# Varying a minibinder against RecX

A tryptophan in a loop, with lysines on the helices to either side, marked one edge of this site on the regulatory protein RecX from Candidatus Amoebophilus. All structures and binding outcomes described here were computational predictions, not experimental measurements.

Target: MRSSETYLIAKQKLSDYCSYQERSKAEVLSKLQTYKNLSPAEVEQIIQELIAENFLNEKRYIAAFVHGKFSIKKWGKLKIHHVLTSKHIASQLIQQALSEIPDEVYQQTIQDLIQKKLATLKTPINAAIQKKVVNYLLQKGYEYELIRENLQAILQQEKL

Starting binder: SERERREREKRELKFKLQLEAFAFMLKLNGLDGGDDDEFSEESLELKTKISEMIEAFVASLDQ

In silico complex, binder last:
Amino acid sequence: MRSSETYLIAKQKLSDYCSYQERSKAEVLSKLQTYKNLSPAEVEQIIQELIAENFLNEKRYIAAFVHGKFSIKKWGKLKIHHVLTSKHIASQLIQQALSEIPDEVYQQTIQDLIQKKLATLKTPINAAIQKKVVNYLLQKGYEYELIRENLQAILQQEKL
Amino acid sequence: SERERREREKRELKFKLQLEAFAFMLKLNGLDGGDDDEFSEESLELKTKISEMIEAFVASLDQ
Repeated sequence: MRSSETYLIAKQKLSDYCSYQERSKAEVLSKLQTYKNLSPAEVEQIIQELIAENFLNEKRYIAAFVHGKFSIKKWGKLKIHHVLTSKHIASQLIQQALSEIPDEVYQQTIQDLIQKKLATLKTPINAAIQKKVVNYLLQKGYEYELIRENLQAILQQEKL
Repeated sequence: SERERREREKRELKFKLQLEAFAFMLKLNGLDGGDDDEFSEESLELKTKISEMIEAFVASLDQ
């Protein structure tokens, strides 16, 4: 297969790949490595064309990841940060994206998760139940101090 | 203000230390951060103790 034909095929396949869902540069690079007849210059040119044509945007990838994991899967910031770090995304970019979650929204999500978990357990709230709630949110990647503060606030309201 | 700067620095340090603890917990459980990840009960007890130690350490930095 001629190099120009490989270039056009790879470009179209990677455009489709990015259209299916947001992709990181690392994911695009990994996919391009399956094409044997591309020079390093051609790989870089395809990436630059994908960026210019708005198929590939790393900040958009991060924003979509944070939205999907926080808003839908209810992951805490610790888990989101860890997984994005494992994808070789710079800590500054991760912190910027996480900072766009309003503090009020983050706190409300913790409170909602605590109350939903308590309702699911359907027993009087004792130390063992509180531990199960804390463990549930720790596992989702929420910060221990925030879990504890919100749990204590909820418990005080119930004592009124 | 100086108070606000100190509190921001402490929050950032807490987050960084909690992040390292979370990464350690994933490794101890043989997990990589998937949607269905589940920590063992024993490791969750350890995570709680580590989290309490981190809070105490950061609080002591005002001394």

The 63-residue binder had two helices joined by an acidic loop. Its first helix lay against the target's Leu78, His81 and His82, its loop reached Trp75 and the nearby lysines, and its second helix ran from the target's Lys131 to Tyr144 and Glu145.

Each variant was compared with the baseline, the best design up to that point. Changes were always made in the binder, and the residues they touched belong to the target.

## The loop and its flanking helices

The first variant changed aspartate 37 to asparagine and phenylalanine 39 to asparagine. Asp37 had grazed Lys79 and Gln139, while Phe39 packed against Gln139 and hydrogen-bonded to it through the backbone. The pair was expected to lower affinity sharply. Asn39 offered a hydrogen bond without the packing, and the binder's loop lost its links to Lys69 and Lys79, suggesting it had loosened.

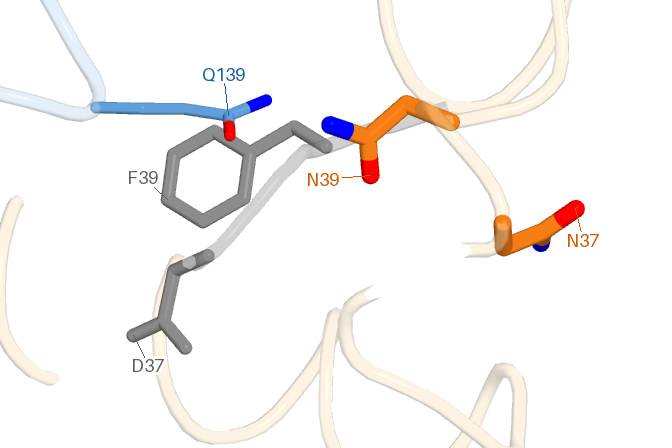
Phenylalanine 39 and aspartate 37 to asparagine near Gln139, with the old binder overlaid on the new pose (old side chains gray, new orange, target blue). The close-ups each come from a single predicted structure, whose polar contacts are dashed; the text goes by what most predictions agree on, which may be fewer bonds.

Next came phenylalanine 15 to leucine and leucine 19 to alanine. Both had rested on Leu78 and His81, with Phe15 also reaching Lys77 and Leu19 reaching His82. When these were modeled, the complex was strongly destabilized. Leu15 only skimmed the target and Ala19 fell short of His82, so the smaller side chains probably underfilled the patch.

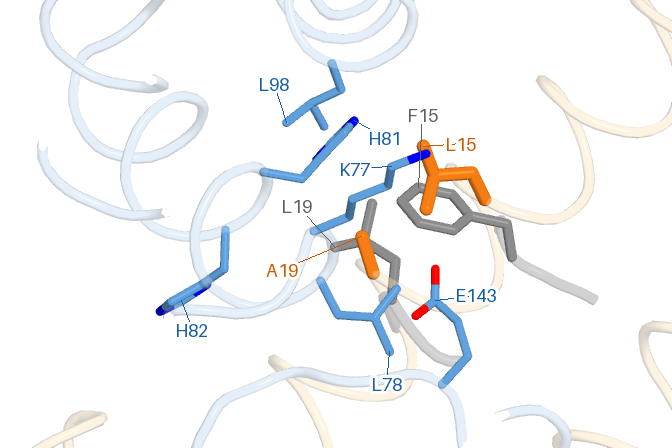
Phenylalanine 15 to leucine and leucine 19 to alanine beside Leu78, His81 and His82.

Glutamate 38 to aspartate was paired with glutamate 55 to aspartate. Glu38 had leaned on Gln139; Glu55 lay against Tyr144 and Glu145 and formed a salt bridge with Arg148. Binding was expected to decrease relative to the baseline. The bridge survived but both positions lost packing, plausibly because aspartate is a carbon shorter.

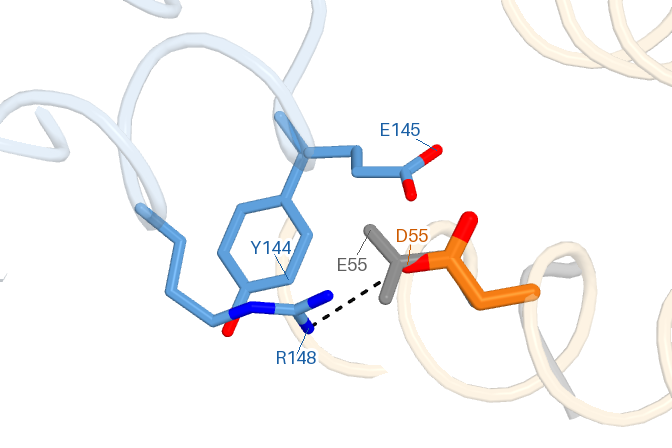
Glutamate 55 to aspartate near Tyr144, Glu145 and Arg148.

Glutamate 38 to aspartate recurred with leucine 44 to methionine, where Leu44 had touched Asn135. Predicted affinity trailed the baseline's. Asp38 hydrogen-bonded to Gln139 and Met44 spread onto Leu138 and Gln139, but the binder's Thr48 left Tyr144. Local gains may have been paid for farther along the helix.

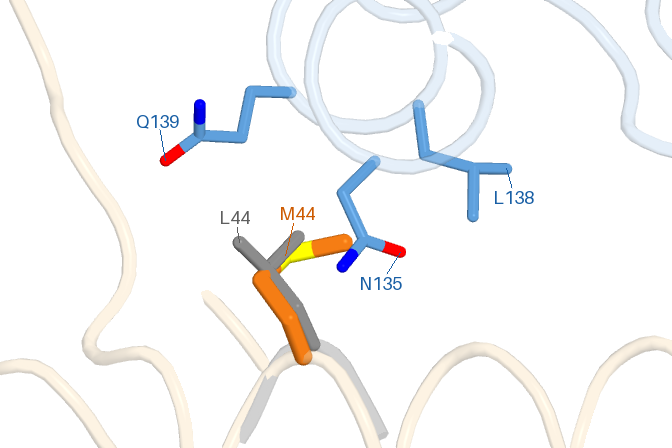
Leucine 44 to methionine beside Asn135, Leu138 and Gln139.

## The faces around His81 and Gln139

Phenylalanine 15 to isoleucine and phenylalanine 39 to leucine replaced the rings lying on the Leu78 patch and on Gln139. Modeled affinity fell steeply. The binder shifted, Ile15 met Gln95 instead, and Leu39 hardly reached the target. Hydrophobicity alone apparently could not replace a flat ring at one or both positions.

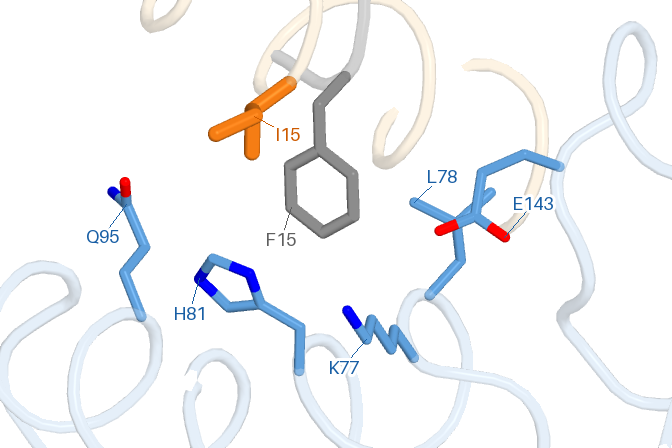
Phenylalanine 15 to isoleucine near Leu78, His81 and Gln95.

Phenylalanine 15 to leucine returned with glutamate 55 to isoleucine, altering the contacts at Leu78 and Arg148. Predicted affinity turned out lower. In a shifted pose, Leu15 touched His81 and Gln95, while uncharged Ile55 kept Tyr144 but lost the salt bridge. Either loss could have contributed.

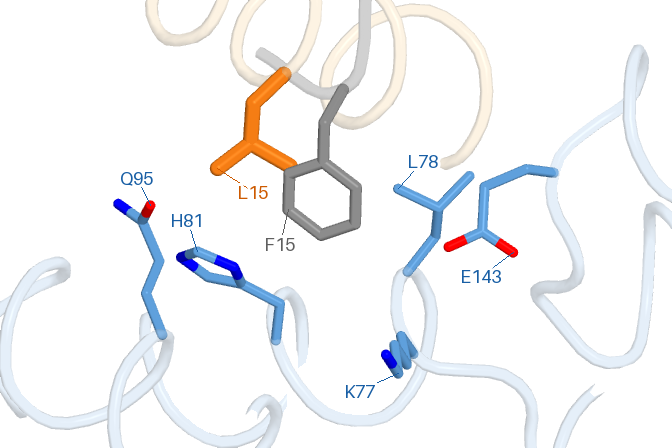
Phenylalanine 15 to leucine near Lys77, Leu78, His81 and Gln95.

## The loop beside Lys79

Glycine 33 to glutamate accompanied aspartate 37 to asparagine. Gly33 had brushed Trp75, Lys79 and Val83, and Asp37 had made only glancing contact. These changes were expected to cut affinity severely, although Glu33 hydrogen-bonded to His82 and Ser86. The contacts did not explain this; the loop may have needed glycine's flexibility or aspartate's charge.

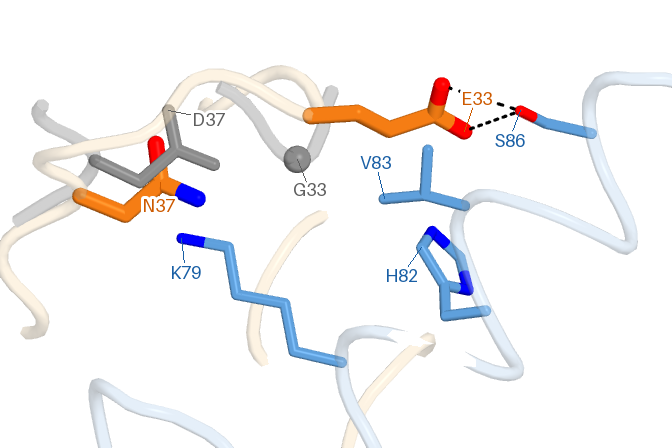
Glycine 33 to glutamate and aspartate 37 to asparagine near Lys79, His82, Val83 and Ser86.

Glycine 34 to glutamate came with glutamate 45 to glutamine. Gly34's backbone had hydrogen-bonded to Lys79, and Glu45 had paired with Lys131. In the model, the complex was greatly destabilized. Glu34 found Lys87, but the binder's Asp35 lost Lys69, and neutral Gln45 scarcely met Lys131. New salt bridges from the rearranged loop apparently did not compensate.

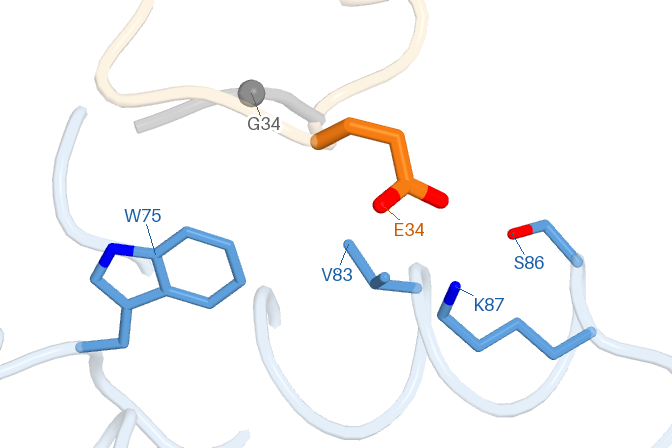
Glycine 34 to glutamate near Trp75, Val83, Ser86 and Lys87.

Phenylalanine 22 to tyrosine was combined with glycine 33 to tryptophan. Phe22 had nestled among Leu78, Lys79, His82 and Gly141, while Gly33 made little contact. Binding was expected to decrease. Trp33 took over Phe22's partners and left Tyr22 with only Leu78, suggesting that the rings competed for one space.

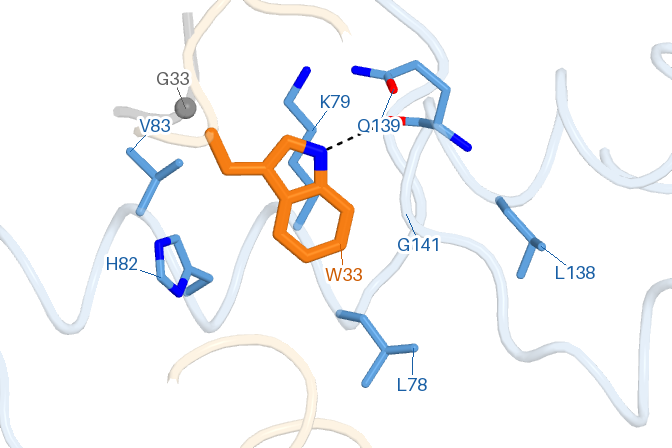
Glycine 33 to tryptophan among Leu78, Lys79, His82 and Gly141.

## From the histidines to Asn135

Phenylalanine 15 to tyrosine and glutamate 38 to glycine altered the residues on the Leu78 patch and Gln139. Predicted affinity trailed the baseline's by a wide margin. Tyr15 hydrogen-bonded to His81 but left Lys77, and Gly38 gave up the packing on Gln139. The hydroxyl may have repositioned the ring, or the extra glycine may have slackened the loop.

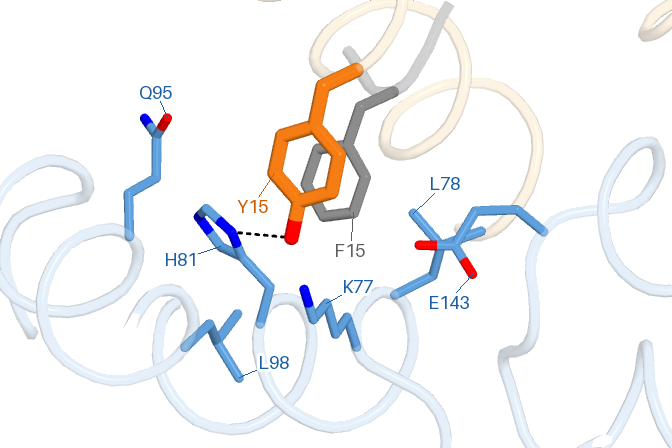
Phenylalanine 15 to tyrosine near Lys77, Leu78, His81 and Gln95.

Glycine 33 to arginine was tried with glutamate 41 to tryptophan; Gly33 had sat close to Lys79, and Glu41 had no consistent partner. Computed affinity fell sharply, and the binder could not be placed reliably. A positive charge near the target's lysines could be unfavorable, but that remained conjecture.

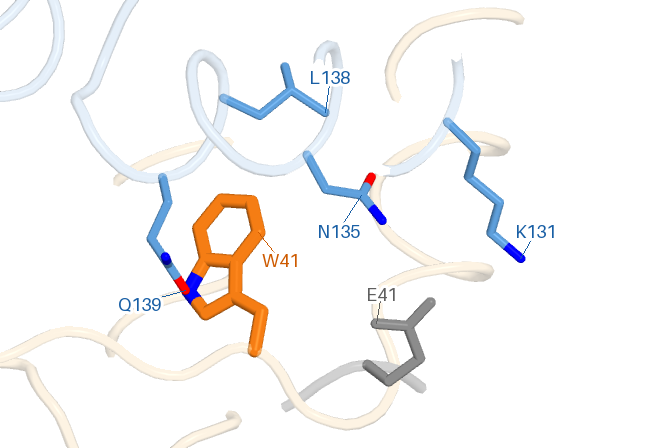
Glutamate 41 to tryptophan near Lys131, Asn135, Leu138 and Gln139, with the variant overlaid on the baseline's pose.

Leucine 26 to arginine and aspartate 37 to alanine replaced one residue resting on His82 and another skimming Lys79 and Gln139. Modeled affinity came out lower. Arg26 kept His82 and added a hydrogen bond, but the binder's Gly34 released Lys79. Both changes made the binder less negative, which probably suited this lysine-rich surface poorly.

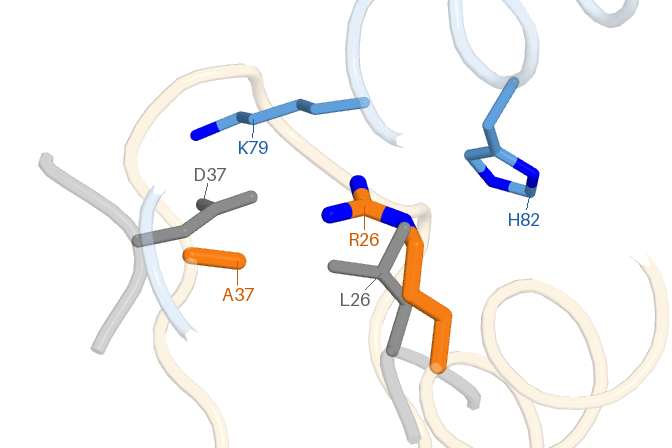
Leucine 26 to arginine and aspartate 37 to alanine near Lys79 and His82.

Aspartate 32 to proline was joined by leucine 44 to phenylalanine. Asp32 had grazed Val83, and Leu44 lay on Asn135. The pair was expected to lower affinity greatly. Pro32 had no lasting contact and Phe44 still met only Asn135, which explained little; proline may have restricted the loop's shape.

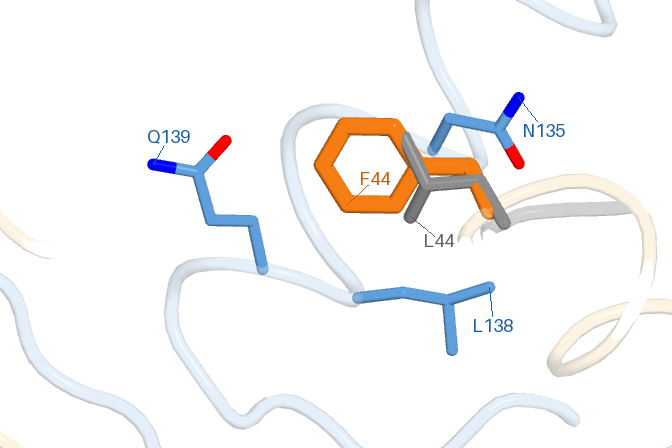
Leucine 44 to phenylalanine beside Asn135, Leu138 and Gln139.

Phenylalanine 15 to valine and leucine 19 to glycine shrank the side chains covering Leu78 and His81. The modeled complex was severely destabilized, with no dependable pose. Lost nonpolar surface was a likely cause, and glycine also tends to weaken helices.

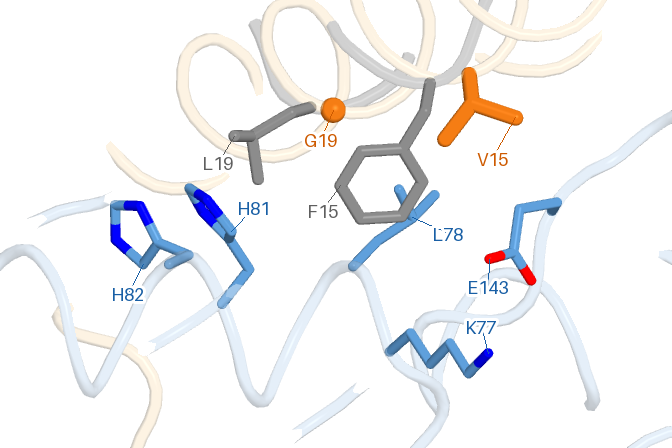
Phenylalanine 15 to valine and leucine 19 to glycine near Leu78, His81 and His82.

## The loop's end and the second helix

Glutamate 38 to valine came with phenylalanine 57 to tyrosine. Glu38 had packed against Gln139, whereas Phe57 had no regular contact. Binding was expected to increase, and this variant became the baseline. Val38 only brushed Gln139 and Tyr57 still had no steady partner, so contacts did not account for the gain. An effect on the binder's own conformation was possible.

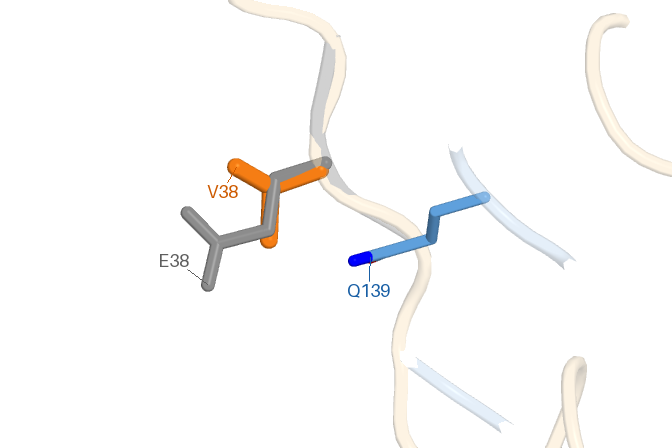
Glutamate 38 to valine beside Gln139.

Leucine 44 to glutamine and threonine 48 to isoleucine followed. In the new baseline, Leu44 touched Asn135, Leu138 and Gln139, and Thr48 touched Tyr144. Predicted affinity roughly equaled the baseline's, and neither change was kept. Gln44 retained only Asn135 while Ile48 moved to Lys131, Val134 and Asn135, perhaps an even trade.

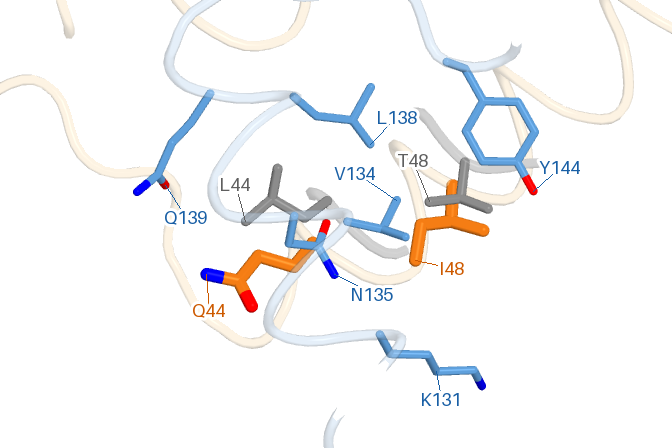
Threonine 48 to isoleucine and leucine 44 to glutamine near Lys131, Val134, Asn135 and Tyr144.

Threonine 48 to isoleucine was then paired with glutamate 55 to aspartate. Thr48 had met Tyr144, and Glu55 had met Glu145 and Arg148. Modeled affinity held about steady, so the baseline stood. Ile48 covered Val134, Leu138 and Tyr144, while Asp55 kept the salt bridge but stopped packing against Glu145. Added nonpolar contact may have offset the shorter acid.

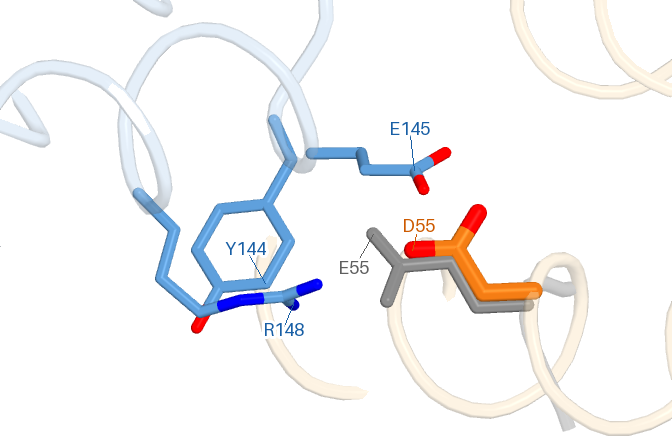
Glutamate 55 to aspartate beside Tyr144, Glu145 and Arg148.

Leucine 44 to glutamine was also combined with lysine 47 to alanine; both old residues had lain against Leu138. Predicted affinity turned out higher, and both changes were kept. Gln44 touched Asn135 and Ala47 made little contact. Elsewhere, the binder's Phe22 reached Gln139, its Gln18 bonded to Tyr144's backbone and its Asp35 bridged to Lys73, although some second-helix contacts were lost. Removing a long, positive side chain may have let the binder settle, but neither change was tested alone.

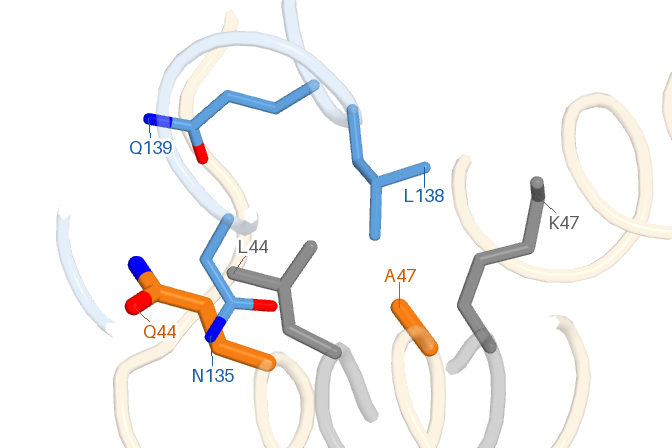
Leucine 44 to glutamine and lysine 47 to alanine near Asn135, Leu138 and Gln139.

## The whole interface

The best design carried Val38, Gln44, Ala47 and Tyr57. It was predicted to bind far better than the starting binder, with a confidently modeled interface.

Final binder: SERERREREKRELKFKLQLEAFAFMLKLNGLDGGDDDVFSEESQELATKISEMIEAYVASLDQ

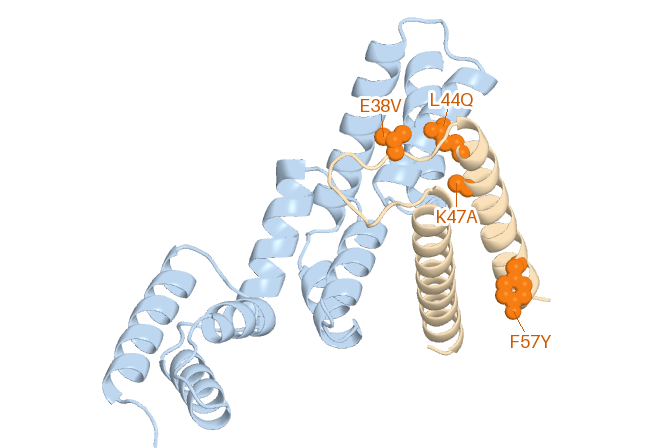
The final complex, with the target pale blue, the binder pale orange and the changed side chains as orange spheres.

The predictions favored a nonpolar face on the first helix, with the binder's Phe15, Leu19, Phe22 and Leu26 covering the target's Leu78, His81 and His82. In the binder's loop, they favored glycines at 33 and 34, Asp35 facing the target's Lys69, Lys73 and Trp75, an acid at 37, and Phe39 against the target's Gln139. On the binder's second helix, Glu45 paired with the target's Lys131, while Ser51, Glu52 and Glu55 lay against the target's Tyr144. Polar Gln44 and small Ala47 were favored together, as were Val38 and Tyr57.

Because changes came in pairs, these preferences remained inferences. The predictions argued against replacing the binder's Phe15 or Phe39, shrinking its Leu19, crowding or stiffening its loop, and removing its aspartates near the target's lysines. An extra hydrogen bond or salt bridge was no guarantee of better predicted binding.